# Editing an antibody Fv against the FAD assembly factor SdhE

The starting design was an antibody Fv modelled against SdhE from Neisseriales.

Target sequence: MTSYDPIELKRIRWRSRRGLLELDLVLEKFFAGPFDQLAPAEIEAYRRVLDLPDTDFLDIVNGKADLEDPEEMAIIAILRSL

Starting design: VH: QVQLQESGPGLVKPSETLSLTCTVSGFSITDGLKHWVRQAPGKGLEWLGVIHHSGAAEYNTPFTSRLTISVDTSKNQFSLKLSSVTAADTAVYYCARSLHFYLDHWGQGTLVTVSS VL: EIVLTQSPDFQSVTPKEKVTITCRASQSIGTKLHWYQQKPDQSPKLLIKHASTLQSGIPSRFSGSGSGTDFTLTINSLEAEDAATYYCQQDLDPEYTFGQGTKLEIK

A model of the two together, with the target as the first chain:
């Protein structure tokens, strides 16, 4: 019965505030519902996505490039739908 | 050109509230995260807190009861209020912006002295 | 709270020498560590971001390394203008912390 570490969840929520307005708006919608539906492995994939530089992250969310990892791309697919 | 500039009184009496404003130019207040950092004379850097343009803020734990950081997007400003000050709060106060969570631009700093 | 401990607190150095400053974190912080230089009466200036990435405009004699708990700032050939206090800073937690500082002076 593994749940995601609450300390890491606090860090993830804070690191999701990027200071790039277009990206911040997408992530605000993500945390309004979709994030709460993620399984622990999906949360871990999202944590890795947060390590992207802001401009790369935004380009990927806007469909200009893809990530190679399928788990991370599943997260990107959710973000692109918002 | 990205600039941050602190303003406010340089002298504050004990028990009163220290109030500072950081005015930004060369970038939108919605870009990056906005921080306050202080440095007591002859001492190291002490992080005080950060605010996102949404109003979400995080504070250094010892300051949570006395510190409020706020943002006014219409004025391109963010502010610090530190209540119940003592001589231990005498310091140079810096405002700063973070990009990718590191502090890439800093204000010049303003000395605030807490004295009777 | 994540504590960053720098070593040494103070070092008197000769120009052209290699200088090494360490920063140790009280828990693993990955590469979420940054280095700043502060010259007397000046604001801090970013040198190294993400443990090892040199900030634009910073001379290549500066470099950073490390991950997890142990980090190093290196100045490969010290110049007189490098006399300053150096700070590490972590951003793993929302509550940022700085190391206590390392002061370099020129002999």
């Amino acid at each position: 019965m593994t749940s995601y570490d609450p300390i890491e969840l606090k860090r993830i929520r804070w690191r999701s505030r990027r200071g790039l307005l277009e990206l911040d708006l997408v992530l605000e919608k993500f945390f309004a519902g979709p994030f709460d539906q993620l399984a622990p492995a999906e949360i871990e994939a999202y944590r890795r996505v947060l390590d992207l530089p802001d401009t790369d992250f935004l380009d990927i969310v806007n469909g200009k490039a893809d990530l190679e990892d399928p788990e991370e791309m599943a997260i990107i697919a959710i973000l692109r739908s918002l | 050109q990205v600039q941050l500039q602190e303003s406010g009184p340089g002298l504050v009496k004990p028990s009163e509230t220290l109030s500072l404003t950081c005015t930004v130019s060369g970038f939108s207040i919605t870009d990056g995260l906005k921080h306050w950092v202080r440095q007591a004379p002859g001492k190291g850097l002490e992080w005080l807190g950060v605010i996102h343009h949404s109003g979400a803020a995080e504070y250094n734990t010892p300051f949570t009861s006395r510190l409020t950081i706020s943002v006014d997007t219409s004025k391109n400003q963010f502010s610090l209020k530190l209540s119940s000050v003592t001589a231990a709060d005498t310091a140079v106060y810096y405002c700063a912006r973070s990009l990718h969570f590191y502090l890439d631009h800093w204000g010049q700093g303003t000395l605030v002295t807490v004295s009777s | 709270e994540i504590v960053l401990t720098q070593s040494p607190d103070f070092q008197s150095v000769t120009p052209k020498e290699k200088v090494t400053i360490t920063c140790r974190a009280s828990q693993s912080i990955g590469t979420k560590l940054h280095w700043y230089q502060q010259k007397p009466d000046q604001s801090p200036k970013l040198l190294i971001k993400h443990a090892s990435t040199l900030q634009s405009g910073i001379p290549s004699r500066f470099s950073g390394s490390g991950s997890g708990t142990d980090f190093t700032l290196t100045i490969n050939s010290l110049e007189a203008e490098d006399a300053a206090t150096y700070y590490c800073q972590q951003d793993l937690d929302p509550e940022y912390t700085f190391g206590q500082g390392t002061k370099l002076e020129i002999k």

All structures and effects on binding came from computational prediction, and none was measured. Residues were numbered sequentially along each chain.

The Fv sat over an arginine-rich helix and loop. Heavy Leu33, Val50 and Glu58 and light Pro94 surrounded target Trp14. Target Arg15 lay against heavy Phe101 and paired with light Asp91, but was also near the like-charged light Lys32. Light Gln27 and Asp93 held target Arg11, while heavy Gly32, His52 and His100 hydrogen-bonded to target Gly19, Asp24 and Asp54, respectively.

## Step 1

With heavy D31A, heavy F101G and light D91E, predicted affinity decreased. Heavy Gly101 gave up the ring's packing on target Arg15, and the longer light Glu91 lost both the salt bridge and the backbone hydrogen bond to that arginine. Heavy position 31 stayed peripheral. No single edit could be blamed.

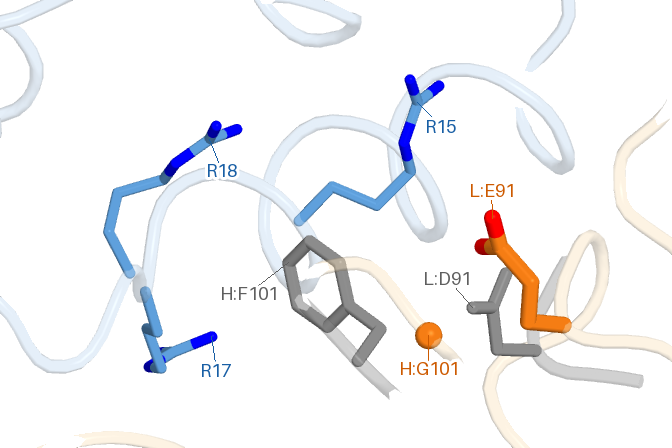
Heavy F101G and light D91E near target Arg15, Arg17 and Arg18, with old side chains gray, new ones orange and target residues blue. Here and below, any dashes link polar atoms that lie close in one sampled model; the text follows the consensus of the predictions, so the two can differ.

## Step 2

Heavy H53P, light L92H and light P94D were together predicted to be damaging. Light His92 traded packing for a hydrogen bond to target Arg11, and light Asp94 paired with target Lys10. However, heavy Pro53 lost a faint contact, and light Gln27 released Arg11. Adding one proline and removing another may have disturbed the loops.

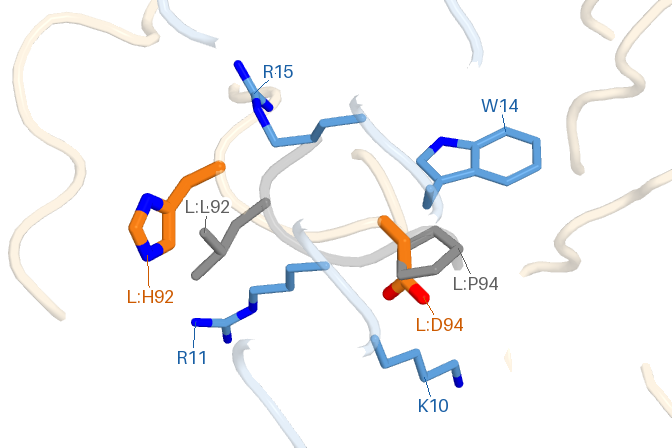
Light P94D and L92H beside target Lys10, Arg11, Trp14 and Arg15.

## Step 3

After heavy L33N, heavy S98Q and light D93G, computed binding went up, and this became the parent sequence. Heavy Asn33 exchanged packing on target Trp14 for a hydrogen bond to the target Arg17 backbone. Light Gly93 held target Arg11 through its backbone in place of a salt bridge, while heavy Gln98 made no lasting contact. The backbone bonds plausibly helped, though no edit was tested alone.

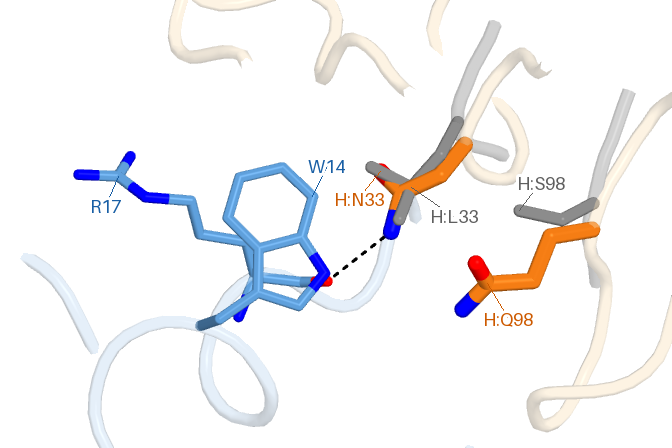
Heavy L33N and S98Q with target Trp14 and Arg17.

## Step 4

Heavy D31E was predicted to be tolerated, with no gain, and was not kept. Both acids only grazed target Gly19, so the extra methylene probably had little to act on.

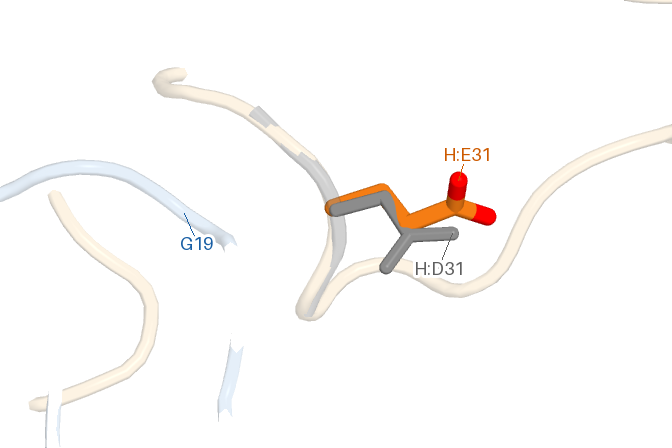
Heavy D31E beside target Gly19.

## Step 5

Heavy E58D left predicted affinity about level, and the parent sequence stood. The shorter acid still rested on target Trp14, but its salt bridge moved from target Lys10 to Arg17, apparently an even exchange.

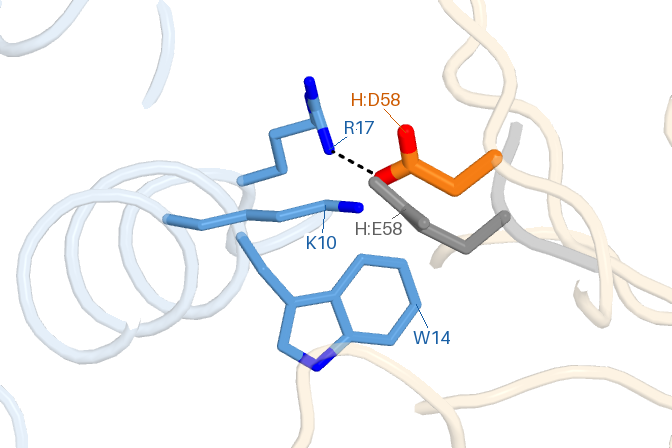
Heavy E58D with target Lys10, Trp14 and Arg17.

## Step 6

Heavy G32R, heavy N33S and light G93R sent computed binding sharply down. The old residues had hydrogen-bonded to target Gly19, Arg17 and Arg11, respectively. The variant could not be placed reliably, so its contacts were unknown. Arginines replacing two glycines may have brought crowding and repulsion to this basic surface.

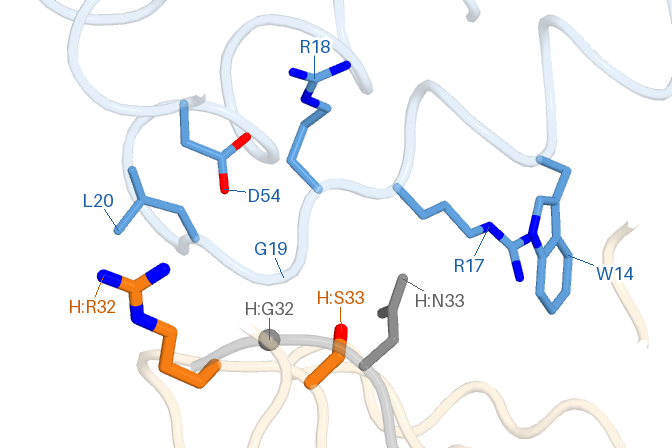
Heavy G32R and N33S with target Trp14, Arg17, Arg18 and Gly19.

## Step 7

Light K32Y was predicted to be damaging. Lysine had formed a salt bridge with target Asp51 despite lying near target Arg15 and Arg47. Tyrosine removed that repulsion and hydrogen-bonded to Arg47 and Asp51, but the salt bridge went, as did light Pro94's packing on target Arg11. In this background, the losses seemed to weigh more.

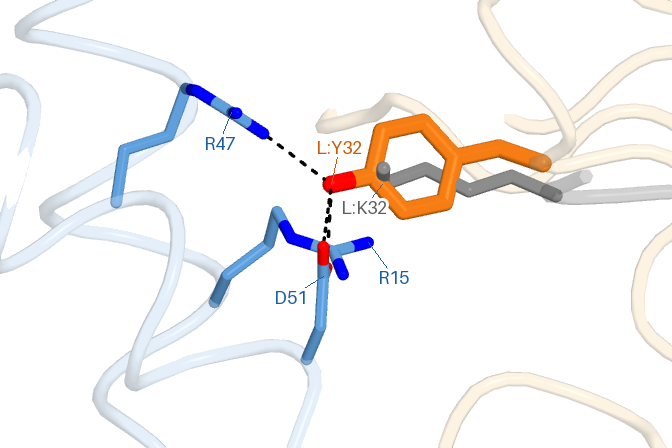
Light K32Y among target Arg15, Arg47 and Asp51.

## Step 8

Heavy F101G alone left computed binding essentially unchanged and was not carried forward. Packing on target Arg15 and Arg18 disappeared, along with light Asp91's bonds to Arg15. Light Pro94 and Tyr96 gained contacts with target Trp14, perhaps compensating. Loss of the ring alone therefore seemed insufficient to explain step 1.

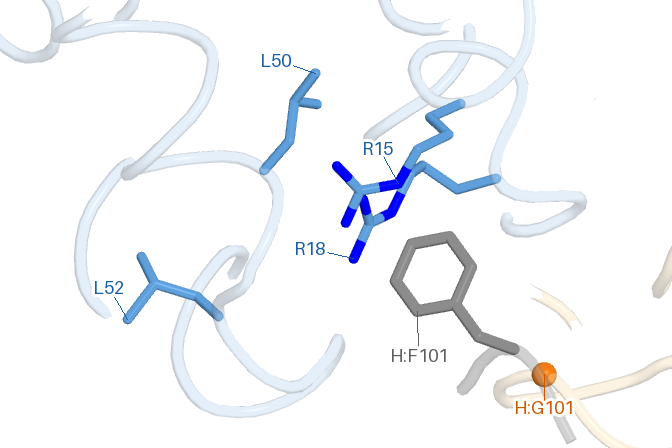
Heavy F101G with target Arg15, Arg18, Leu50 and Leu52.

## Step 9

When heavy G32S, heavy F101Y and light Q27H were combined, predicted affinity decreased. Heavy Tyr101 added hydrogen bonds to target Arg15 and Arg18, but the Fv shifted. Heavy Ser32 lost the backbone bond to target Gly19, light His27 made no stable contact, and hydrogen bonds to target Asp24 and the Arg17 backbone broke. The local gains apparently could not cover these losses.

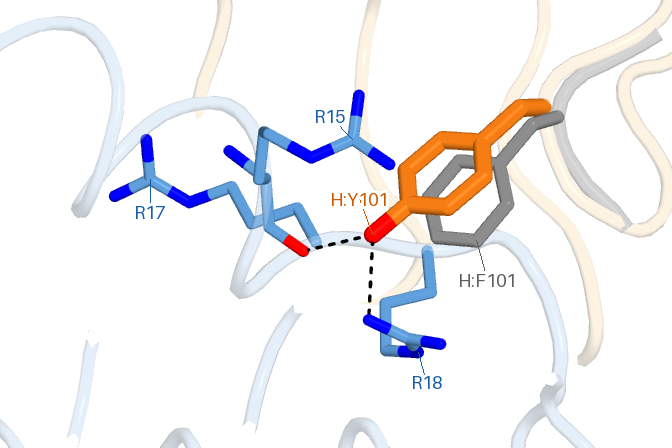
Heavy F101Y near target Arg15, Arg17 and Arg18, with the old binder overlaid on the new pose.

## Step 10

Heavy V50M was predicted to be tolerated but brought no advantage, so valine stayed. Methionine lay against target Trp14 just as valine had, preserving a nonpolar contact with the indole.

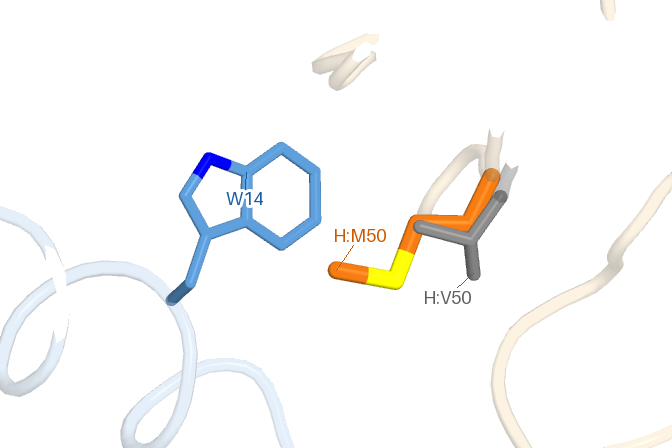
Heavy V50M beside target Trp14.

## Step 11

Light Q27R, D91S and G93S were predicted to be severely damaging. No dependable complex emerged from which to read new contacts. The edits removed the acid paired with target Arg15, replaced the glycine bonded to target Arg11 and added a positive charge nearby, plausibly a poor match for this basic helix.

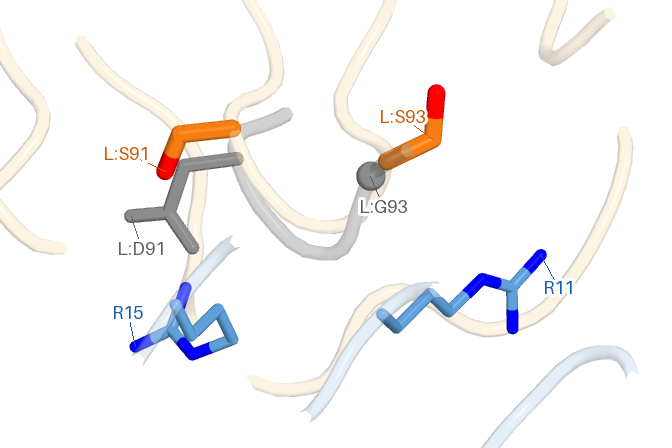
Light D91S and G93S with target Arg11 and Arg15.

## Step 12

Heavy H52Y was predicted to be advantageous and entered the parent sequence. Tyrosine kept the packing on target Arg17 but lost histidine's hydrogen bond to target Asp24. The Fv resettled, with heavy His53 reaching target Leu21 and Glu28, and heavy Glu58 switching from target Lys10 to Arg17. The benefit probably came from this repositioning.

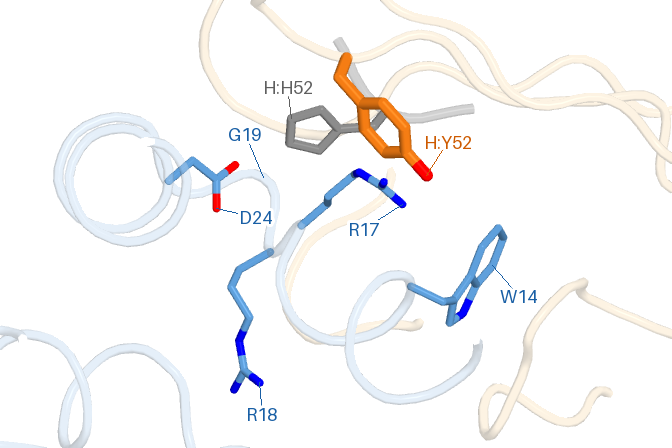
Heavy H52Y with target Trp14, Arg17, Gly19 and Asp24.

## Step 13

With heavy H53E, heavy H100K and light Q27Y, predicted affinity decreased steeply. Heavy Glu53 still touched target Leu21 but lost the hydrogen bond to target Glu28, which a second acid might repel. Heavy Lys100 only brushed target Asp54, where histidine had packed and hydrogen-bonded. Light Tyr27's added bond to target Glu8 did not rescue the combination.

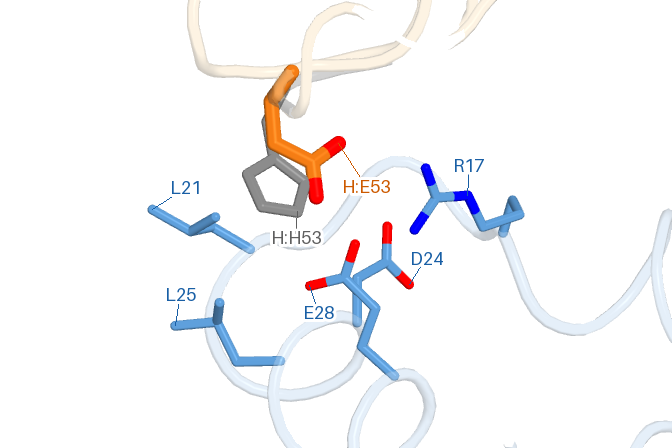
Heavy H53E near target Leu21, Asp24, Leu25 and Glu28.

## Step 14

Heavy V50F made computed binding go down. Valine had by then no consistent target contact, whereas phenylalanine pressed against target Trp14 and Arg17. These added contacts did not explain the decline, though a rigid ring may have fitted less easily than the flexible methionine of step 10.

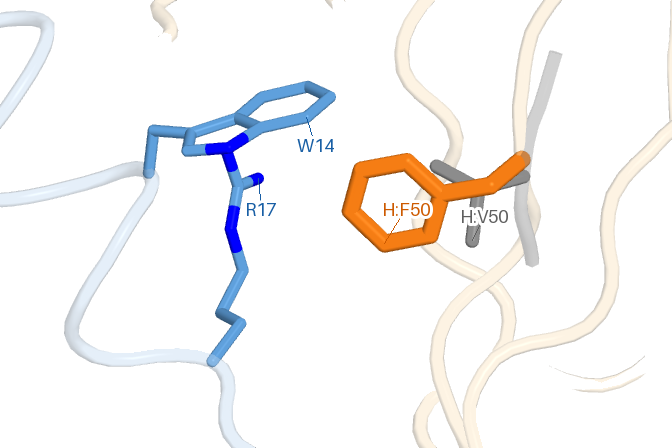
Heavy V50F with target Trp14 and Arg17.

## Step 15

Heavy F101R with light K32Y increased predicted affinity, and both joined the parent sequence. Heavy Arg101 kept the packing on target Arg15 and Arg18 and added hydrogen bonds to the target backbone at Trp14 and Arg17. Light Tyr32 hydrogen-bonded to target Arg15 and Asp51, and heavy residues 98 to 100 gained contacts along the target loop. Because K32Y alone had been unfavorable in an earlier background, the gain likely depended on the arginine or on the pairing.

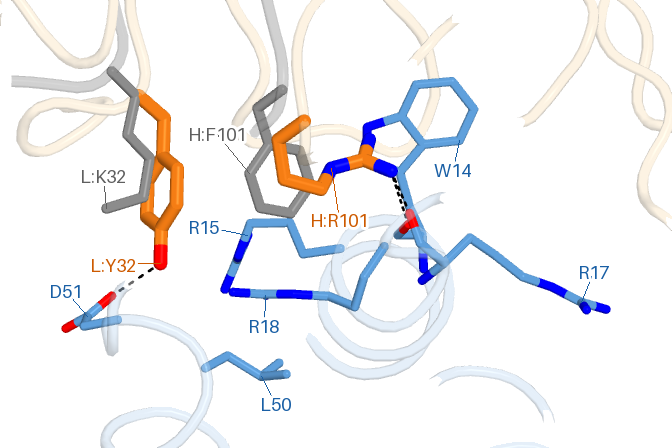
Heavy F101R and light K32Y with target Trp14, Arg15, Arg17, Arg18 and Asp51.

## Step 16

Heavy R101D was predicted to be damaging. Aspartate could not donate arginine's hydrogen bonds to the target backbone, lost its packing, and placed a negative charge near target Asp54. Heavy Leu99 and His100 also left target Leu20, suggesting that arginine had helped seat the whole loop.

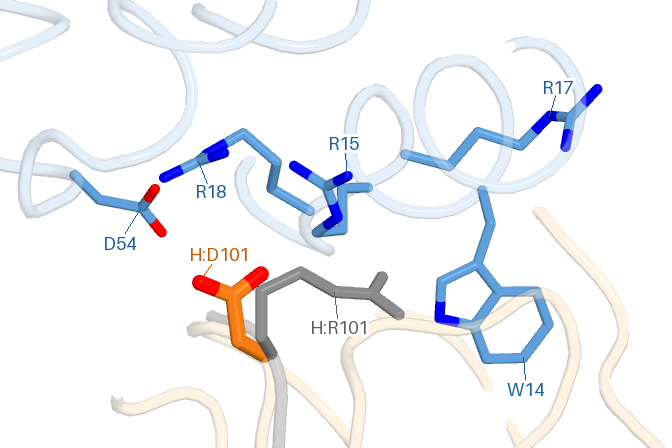
Heavy R101D with target Trp14, Arg15, Arg17, Arg18 and Asp54.

## Step 17

After heavy L99V, heavy R101E and light L92I, computed binding went far down. Heavy Glu101 formed a salt bridge with target Arg18, but lacked the backbone bonds and lay near target Asp54. Light Ile92 lost leucine's hold on target Arg11 and Arg15, while heavy Val99 still met target Leu20. The acid probably contributed, though its share was not isolated.

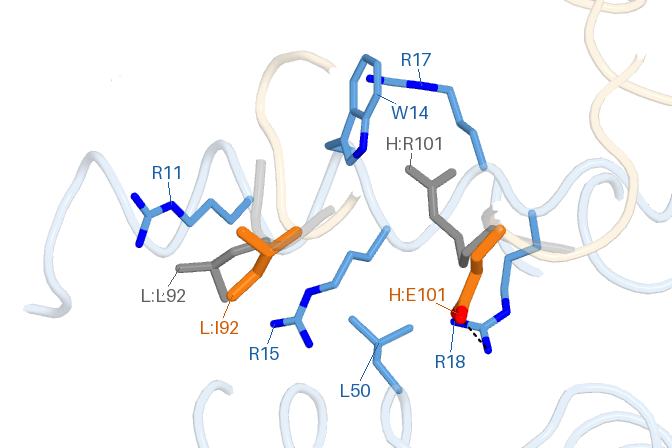
Heavy R101E and light L92I with target Arg11, Trp14, Arg15, Arg17 and Arg18.

## The final design and what SdhE favored

The best design came from step 15 and was predicted to bind far better than the start. It carried heavy L33N, H52Y, S98Q and F101R with light K32Y and D93G.

Final sequence: VH: QVQLQESGPGLVKPSETLSLTCTVSGFSITDGNKHWVRQAPGKGLEWLGVIYHSGAAEYNTPFTSRLTISVDTSKNQFSLKLSSVTAADTAVYYCARQLHRYLDHWGQGTLVTVSS VL: EIVLTQSPDFQSVTPKEKVTITCRASQSIGTYLHWYQQKPDQSPKLLIKHASTLQSGIPSRFSGSGSGTDFTLTINSLEAEDAATYYCQQDLGPEYTFGQGTKLEIK

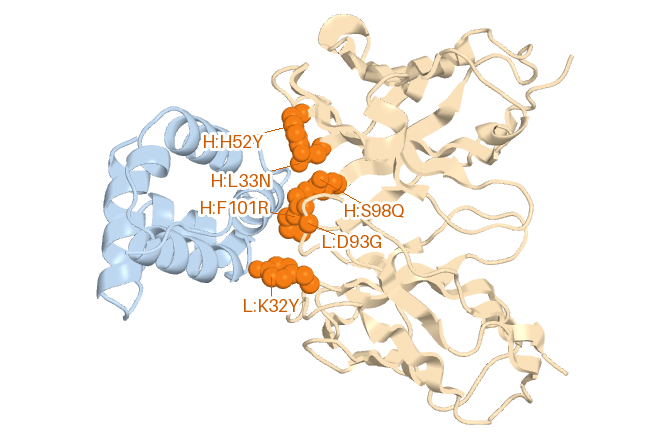
The final complex, with the target pale blue, the binder pale orange and side chains differing from the start as orange spheres.

The predictions favored hydrogen bonds to the target's backbone from Trp14 to Gly19, supplied by heavy Gly32, Gln98, His100 and Arg101. Despite the surrounding target arginines, heavy position 101 did best with arginine, a long hydrogen-bond donor, accompanied by tyrosine at light position 32.

Around that center, they favored aromatic packing, with heavy Trp47 and light Tyr96 on target Trp14 and heavy Tyr52 on target Arg17. Heavy His53 and His100 bonded to target Glu28 and Asp54, while light Asp91, Leu92, Gly93 and Pro94 lined the basic helix.

The predictions disfavored acids at heavy position 101 and a bulky ring at heavy position 50. Less certainly, because the edits came in groups, they disfavored replacing the interface glycines and heavy His53 and His100, or adding arginines near target Arg11. Extra contacts alone did not reliably raise predicted affinity.